Designing a small binder for ribosomal protein uL23

A tyrosine on a strand, with helices and loops around it, is the landmark of this site on large ribosomal subunit protein uL23. The starting design was a helical minibinder of 63 residues. Every structure and every shift in binding described here came from computation, and none was observed in an experiment.

Target sequence: MDINNIILYAELTEKDLNILDKHNKVVFIVNRNARKKEIKDSVEKLFNVKVEKVNTLIDSNGNKKAYIKLKKDYKAQDILSRLGLM

Starting binder: SSELSSRETRRLLRSIFRRIFRRFREYQRRNPARYASRRLRELAAALEANFRRFLRELEEEEQ

A model of the two together, with the target as the first chain:
């Protein structure tokens, strides 16, 4: 799948910021057809980080959410910086 | 190797940012800033500042 079509946007509610701060995770809305490996690879390439694991679910609105846990040497806060959110 | 050019990477990150900003504004309408945590208020300020910069860059590119 084209890297341009895997990550759509980040979810940044109060809950999502708490997950980021407490668990070193960022929550992305991703393409419904994107597989976990594709999501991991695109995040690592775009943000120059290492991903520990990816969990996905489909929410009640039909959006695919990806919970991206970074390896301990990387801070989820740095993904926000790269996106211009800090 | 993921040889995205600097220009291609910036374009993709700006596209993602635009989608984030639009969704975040919708979230704010449902969740007024008066009741938001300090953490969320700081994020909102960063989004506004970077959105203004984003608009200036678009205007410069169109000229």
């Amino acid at each position: 799948m084209d890297i341009n079509n895997i990550i759509l946007y980040a979810e940044l509610t109060e809950k999502d910021l708490n997950i980021l701060d407490k668990h070193n995770k960022v929550v992305f809305i991703v393409n419904r057809n994107a597989r976990k490996k594709e999501i991991k690879d695109s995040v690592e390439k775009l943000f120059n980080v290492k991903v520990e694991k990816v969990n996905t679910l489909i929410d009640s609105n039909g959006n695919k959410k990806a919970y991206i846990k970074l390896k301990k040497d990387y801070k989820a806060q740095d993904i926000l910086s790269r996106l211009g959110l800090m | 190797s993921s040889e995205l050019s600097s220009r291609e990477t910036r374009r993709l990150l700006r596209s993602i940012f635009r989608r984030i900003f639009r969704r975040f504004r919708e979230y704010q309408r449902r969740n007024p800033a008066r009741y938001a945590s300090r953490r969320l208020r700081e994020l909102a300020a960063a989004l506004e500042a970077n959105f203004r910069r984003f608009l200036r860059e678009l205007e410069e590119e169109e000229q």

At the outset, the binder's first helix lay against the target's Leu8, Tyr9 and Ala10 strand and the nearby Leu46 and Phe47, while its third helix met the target's Leu17 and Asp21. Each design was made from, and compared with, the best one so far, called the current lead. The changed residues were always the binder's, and their partners the target's.

1. The first design changed Thr9 to Arg and Ile20 to Thr. Thr9 had no lasting partner, while Ile20 rested against the target's Tyr9, Ala10 and Leu12. Predicted binding improved greatly, and this design became the current lead. Arg9 lay against Leu46 and hydrogen-bonded to its backbone. Thr20 hydrogen-bonded to the backbone of Ala10 and touched Ala10, Leu12 and Leu85. Elsewhere, the binder's Phe17 reached Gly84 and its Leu43 reached Met86. Threonine can satisfy a backbone polar group while offering a methyl to greasy neighbors, which may have helped, but neither change was tested alone.

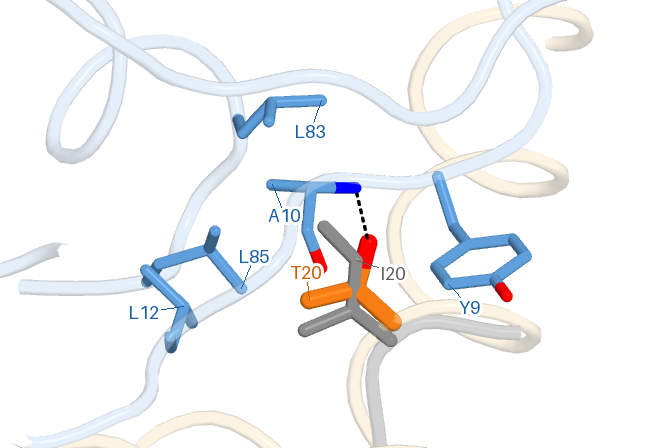
Ile20 to Thr near the target's Tyr9, Ala10, Leu12 and Leu85, with the old side chain gray, the new one orange and target residues blue. Dashes in these pictures mark polar contacts in a single prediction; the discussion ignores those that don't recur across predictions.

2. Consider Tyr27 to Phe with Leu40 to Asn. Tyr27 had touched the target's Thr13 and hydrogen-bonded to the backbone of Glu14, and Leu40 had leaned on Glu14 and Leu17. The pair was predicted to hurt binding badly and was dropped. Phe27, lacking the hydroxyl, lost that bond and met Tyr9 instead. Asn40 bonded to Glu14 but left Leu17, and the binder's Thr20 slipped off Leu12. The new polar contact apparently could not repay these losses.

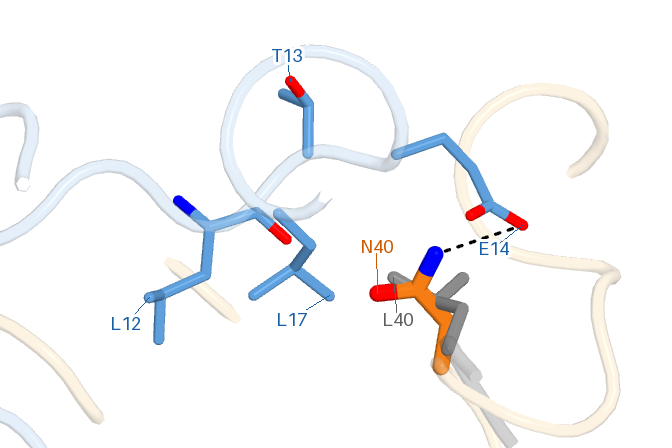
Leu40 to Asn near the target's Leu12, Thr13, Glu14 and Leu17.

3. Next came Ala46 to His and Glu62 to Ala. Ala46 only grazed the target's Leu85 and Met86, and Glu62 had no regular partner. The prediction was a probable improvement, so both changes entered the current lead. His46 settled against Met86, while Ala62 stayed out of contact. The binder's Arg9 traded its packing against Leu46 for a bond to the Lys45 backbone. The larger histidine plausibly filled space beside the target's tail, although its effect was not isolated.

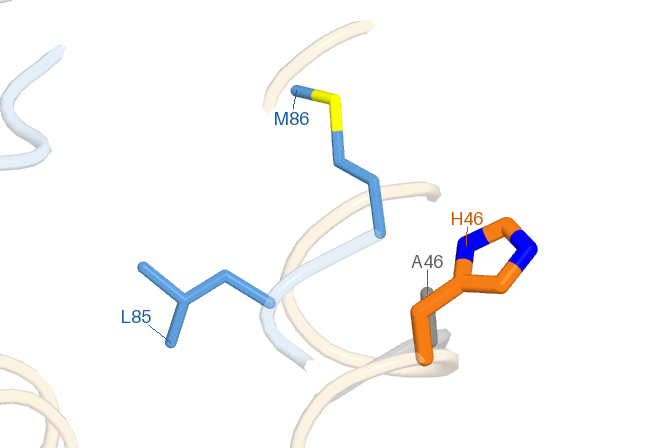
Ala46 to His beside the target's Leu85 and Met86.

4. This design changed Phe24 to Met and Tyr27 to Ile. Phe24 lay against the target's Leu12, whereas Tyr27 no longer held a stable contact in the current lead. Modelled binding deteriorated, and the changes were discarded. Neither new residue engaged the target. Flexible methionine may have covered Leu12 less well than a rigid ring, though losing Tyr27 could also have mattered.

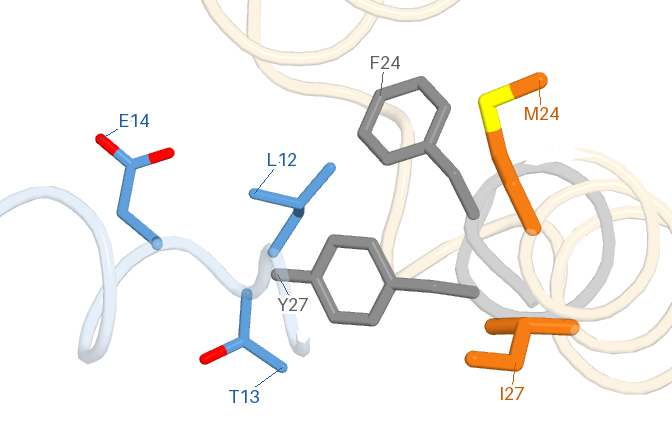
Phe24 to Met and Tyr27 to Ile near the target's Leu12, Thr13 and Glu14.

5. Take Arg19 to Trp with Arg39 to Met. Arg19 had touched the target's Leu8 and hydrogen-bonded to the backbone of Ile7 and Leu8. Arg39 had lain along Leu17 and formed a salt bridge with Asp21. Together the changes were expected to hurt binding, and the current lead stood. Trp19 met Tyr9 without the backbone bonds, and Met39 touched Leu17 and Asp21 with no charge to offer. Replacing polar interactions with packing alone seemed a poor exchange here.

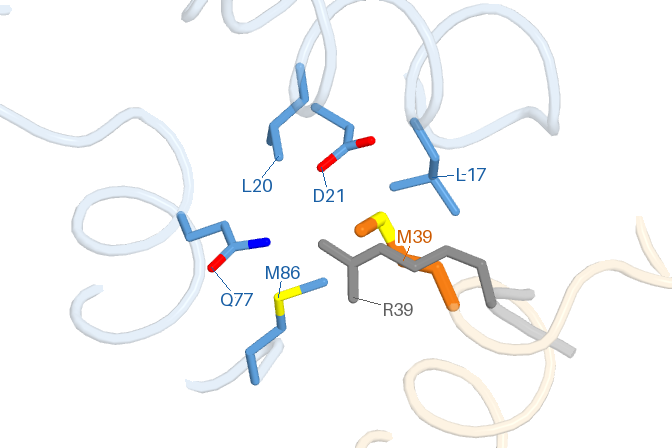
Arg39 to Met near the target's Leu17, Leu20, Asp21 and Met86.

6. Arg19 to Tyr was paired with Ser37 to Thr. Arg19 again began bonded to the target's Ile7 and Leu8 backbone, and Ser37, in a loop, was bonded to Glu14. The computed result was probably a wash, and neither change was kept. Tyr19 rested against Leu8 and Tyr9, and the hydroxyl-bearing Thr37 preserved the bond to Glu14. Arg19's bonds thus looked replaceable, which cast suspicion on the lost salt bridge in design 5.

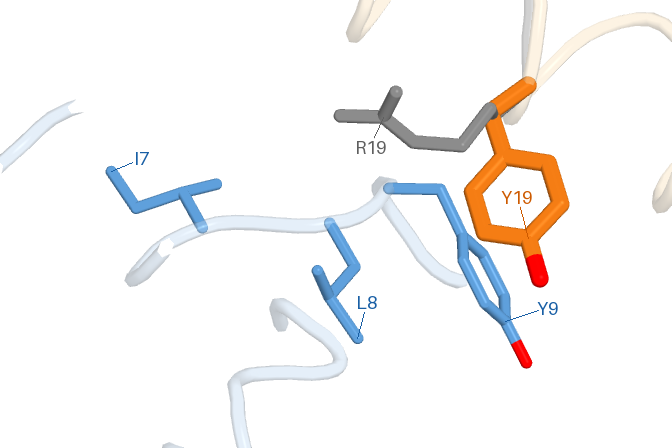
Arg19 to Tyr beside the target's Ile7, Leu8 and Tyr9.

7. The changes here were Ser2 to Thr and Phe17 to Leu. Ser2 merely brushed the target's Lys45, while Phe17 covered Gly84 and Leu85. Predicted binding weakened, so the design was set aside. Thr2 remained just as marginal, and Leu17 of the binder kept Leu85 but lost Gly84. The binder's Leu4 also came away from Leu46. Glycine leaves its backbone exposed, and a flat ring probably covered it better than a branched chain.

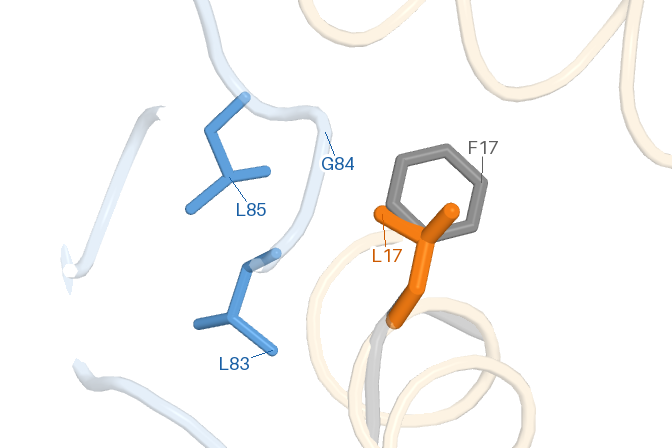
Phe17 to Leu near the target's Leu83, Gly84 and Leu85.

8. Now consider Arg9 to Lys with Leu13 to Gln. Arg9 was bonded to the backbone of the target's Lys45 and Leu46, and Leu13 sat among Leu46, Phe47 and Leu83. The pair was predicted to leave binding much as it was and was not adopted. Lys9 touched Leu46 and hydrogen-bonded to Asn48. Gln13 kept the leucine's neighbors and added a bond to the Leu46 backbone, which may have offset the cost of placing an amide in greasy surroundings.

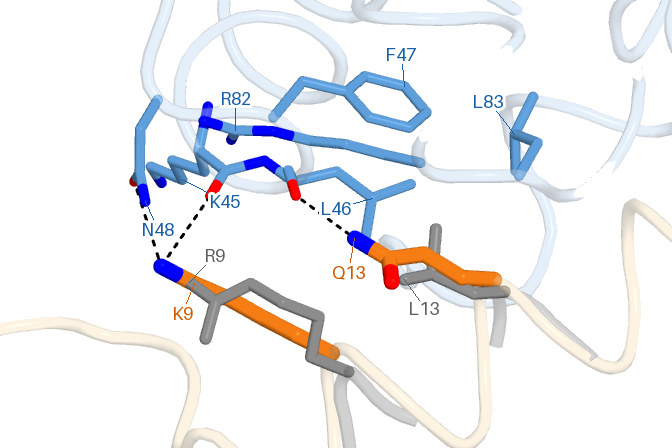
Arg9 to Lys and Leu13 to Gln near the target's Lys45, Leu46, Phe47, Asn48 and Leu83.

9. Ser2 to Pro was made alone, at a residue that only skimmed the target's Lys45. The prediction was a probable draw, and the current lead stayed. Pro2 hydrogen-bonded to Lys45 through its own backbone, but a bond at such a mobile chain end may have been worth little.

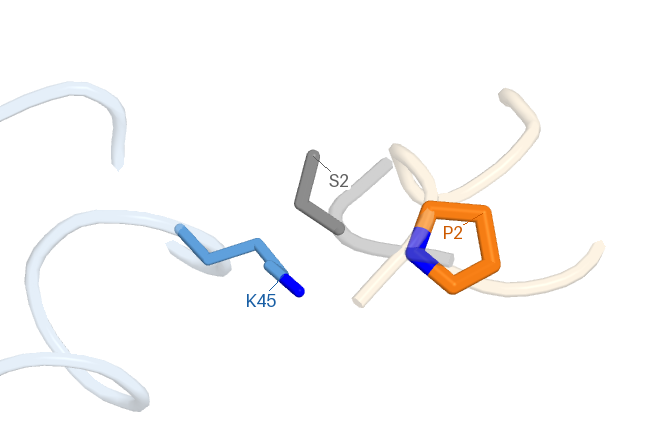
Ser2 to Pro beside the target's Lys45.

10. Arg18 to Phe altered a first-helix residue with no persistent target contact. Computed binding improved, and this design became the current lead. Phe18 did not engage the target either, so the contacts did not explain the gain. An effect on the binder's own fold was possible but unproven.

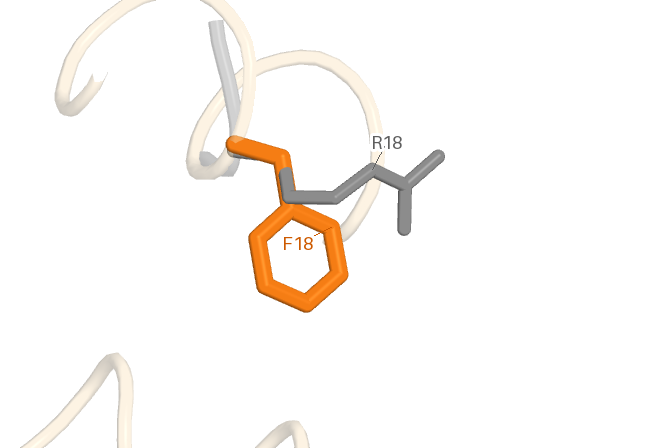
Arg18 to Phe, with no target residue close enough to be drawn.

11. Take Ser2 to Pro again, now with Ala33 to Glu. In the current lead, Ser2's backbone already bonded to the target's Lys45, and Ala33 in the second helix had no partner. No real shift in binding was predicted, and both changes were left behind. Pro2 kept the bond, which evidently did not need serine's side chain, and Glu33 stayed clear of the target.

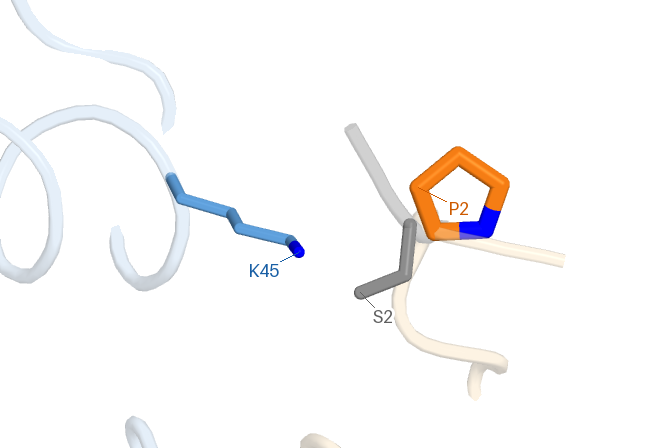
Ser2 to Pro next to the target's Lys45.

12. Phe17 to Arg came with Arg23 to Thr. Phe17 lay over the target's Gly84 and Leu85, and Arg23 against Tyr9. The prediction was a probable severe impairment, and the design was rejected. Thr23 still touched Tyr9, but Arg17 abandoned both of the ring's partners for Leu83. The binder's Arg9 also lost its bond to Lys45. As in design 7, removing the ring was the likelier cause, perhaps worsened by bringing a charge to a nonpolar patch.

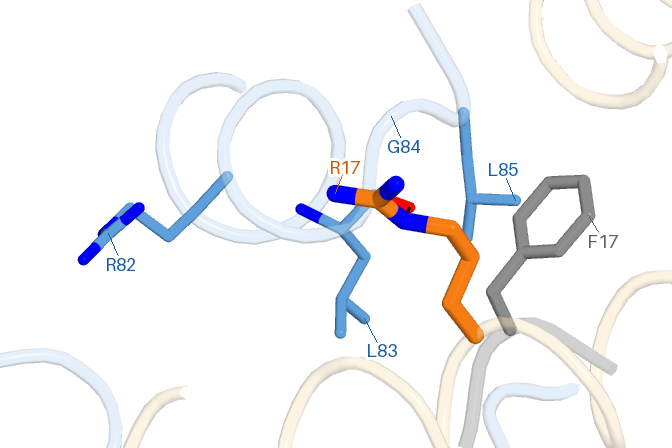
Phe17 to Arg near the target's Arg82, Leu83, Gly84 and Leu85.

13. This design changed Leu12 to Thr and Arg23 to Val. The binder's Leu12 touched the target's Ile3, Asn4 and Leu46, and Arg23 touched Tyr9. Modelled binding remained comparable, and the current lead was retained. Thr12 lost Ile3 but kept Leu46 and hydrogen-bonded to Asn4, possibly an even trade. Val23 still met Tyr9, suggesting that a short side chain sufficed there.

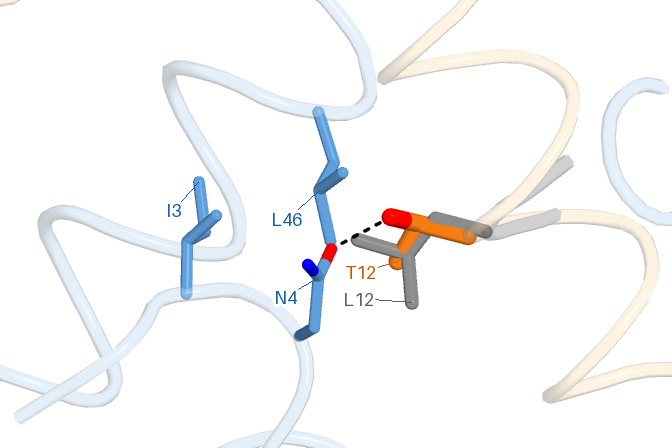
Leu12 to Thr near the target's Ile3, Asn4 and Leu46.

14. Consider Arg23 to Lys on its own, again at the contact with the target's Tyr9. It was not expected to alter binding appreciably and was not carried forward. Lys23 lay against the same ring. With valine also tolerated, this contact seemed to need some hydrocarbon surface more than a particular end group.

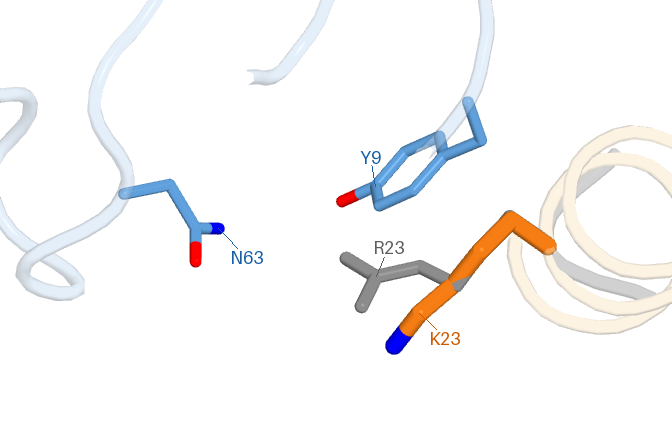
Arg23 to Lys near the target's Tyr9 and Asn63.

15. Arg23 to Tyr was combined with Arg39 to Ser. Arg23 rested on the target's Tyr9, while Arg39 touched Leu17 and paired with Asp21. The computed outcome was a probable impairment, so neither was kept. Tyr23 maintained the Tyr9 contact, but the short Ser39 lost hold of the target. Echoing design 5, this pointed to the salt bridge, though Arg39 was never changed alone.

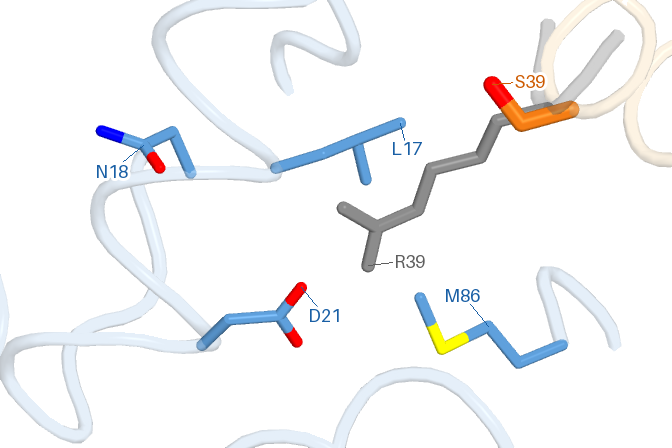
Arg39 to Ser near the target's Leu17, Asn18, Asp21 and Met86.

16. Ser2 to Pro and Leu13 to Gln were then tried together. Ser2's backbone was bonded to the target's Lys45, and Leu13 sat against Phe47 and Leu83. Predicted binding stayed comparable, leaving the current lead in place. Pro2 preserved its bond, and Gln13 again kept the packing while bonding to the Leu46 backbone. The binder's Arg9 gained packing against Leu46 as its Thr20 lost Leu12, so gains and losses may have balanced.

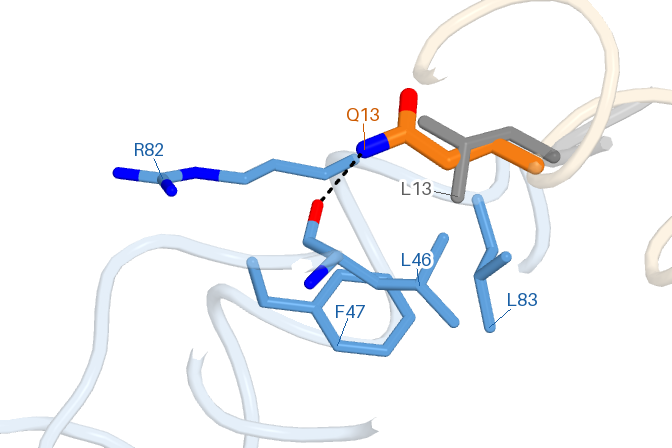
Leu13 to Gln near the target's Leu46, Phe47, Arg82 and Leu83.

17. Take Leu4 to Ile with Arg9 to Asn. Leu4 touched the target's Ile3 and Leu46, and Arg9 bonded to the Lys45 and Leu46 backbone. The pair made little predicted difference to binding and was not adopted. Ile4 shifted to Lys45, and Asn9 kept the bond to Leu46. Since lysine had also been tolerated, position 9 appeared to need a hydrogen-bond donor more than a charge.

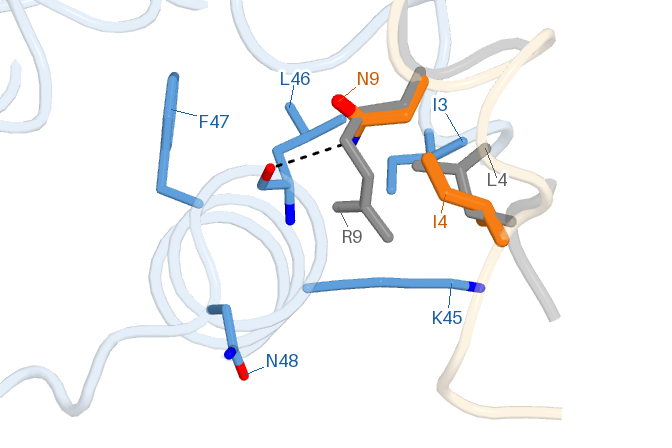
Leu4 to Ile and Arg9 to Asn near the target's Ile3, Lys45, Leu46 and Asn48.

Design 10 was the best overall. It carried Thr9 to Arg, Arg18 to Phe, Ile20 to Thr, Ala46 to His and Glu62 to Ala. It was predicted to bind far better than the starting design, and its interface was modelled with confidence.

Final binder: SSELSSRERRRLLRSIFFRTFRRFREYQRRNPARYASRRLRELAAHLEANFRRFLRELEEEAQ

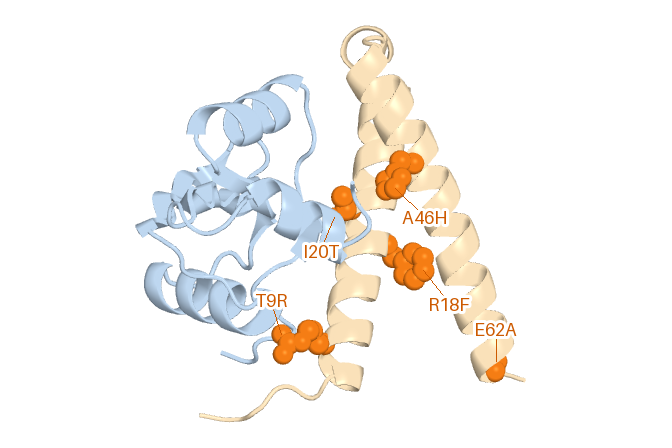
The whole final complex, with the target pale blue, the binder pale orange and the side chains that differ from the start as orange spheres.

The predictions favored a binder that covered this target's nonpolar patches and hydrogen-bonded to the exposed backbone beside them. On the first helix, that meant a donor at position 9 near the target's Leu46, threonine at 20 against Ala10, and aromatic rings at 17, over Gly84 and Leu85, and at 24, against Leu12. On the third helix, it meant arginine at 39 for Asp21, leucine at 40 beside Glu14, and histidine at 46 against Met86. Phenylalanine was favored at 18 for reasons the contacts left open, while binder positions 2, 4, 12, 13, 19, 23 and 37 tolerated at least some substitution. The changes to avoid, all inferred from paired changes, were removing the rings at 17 or 24, giving up the charge at 39, and replacing Tyr27 or putting a short polar residue at 40.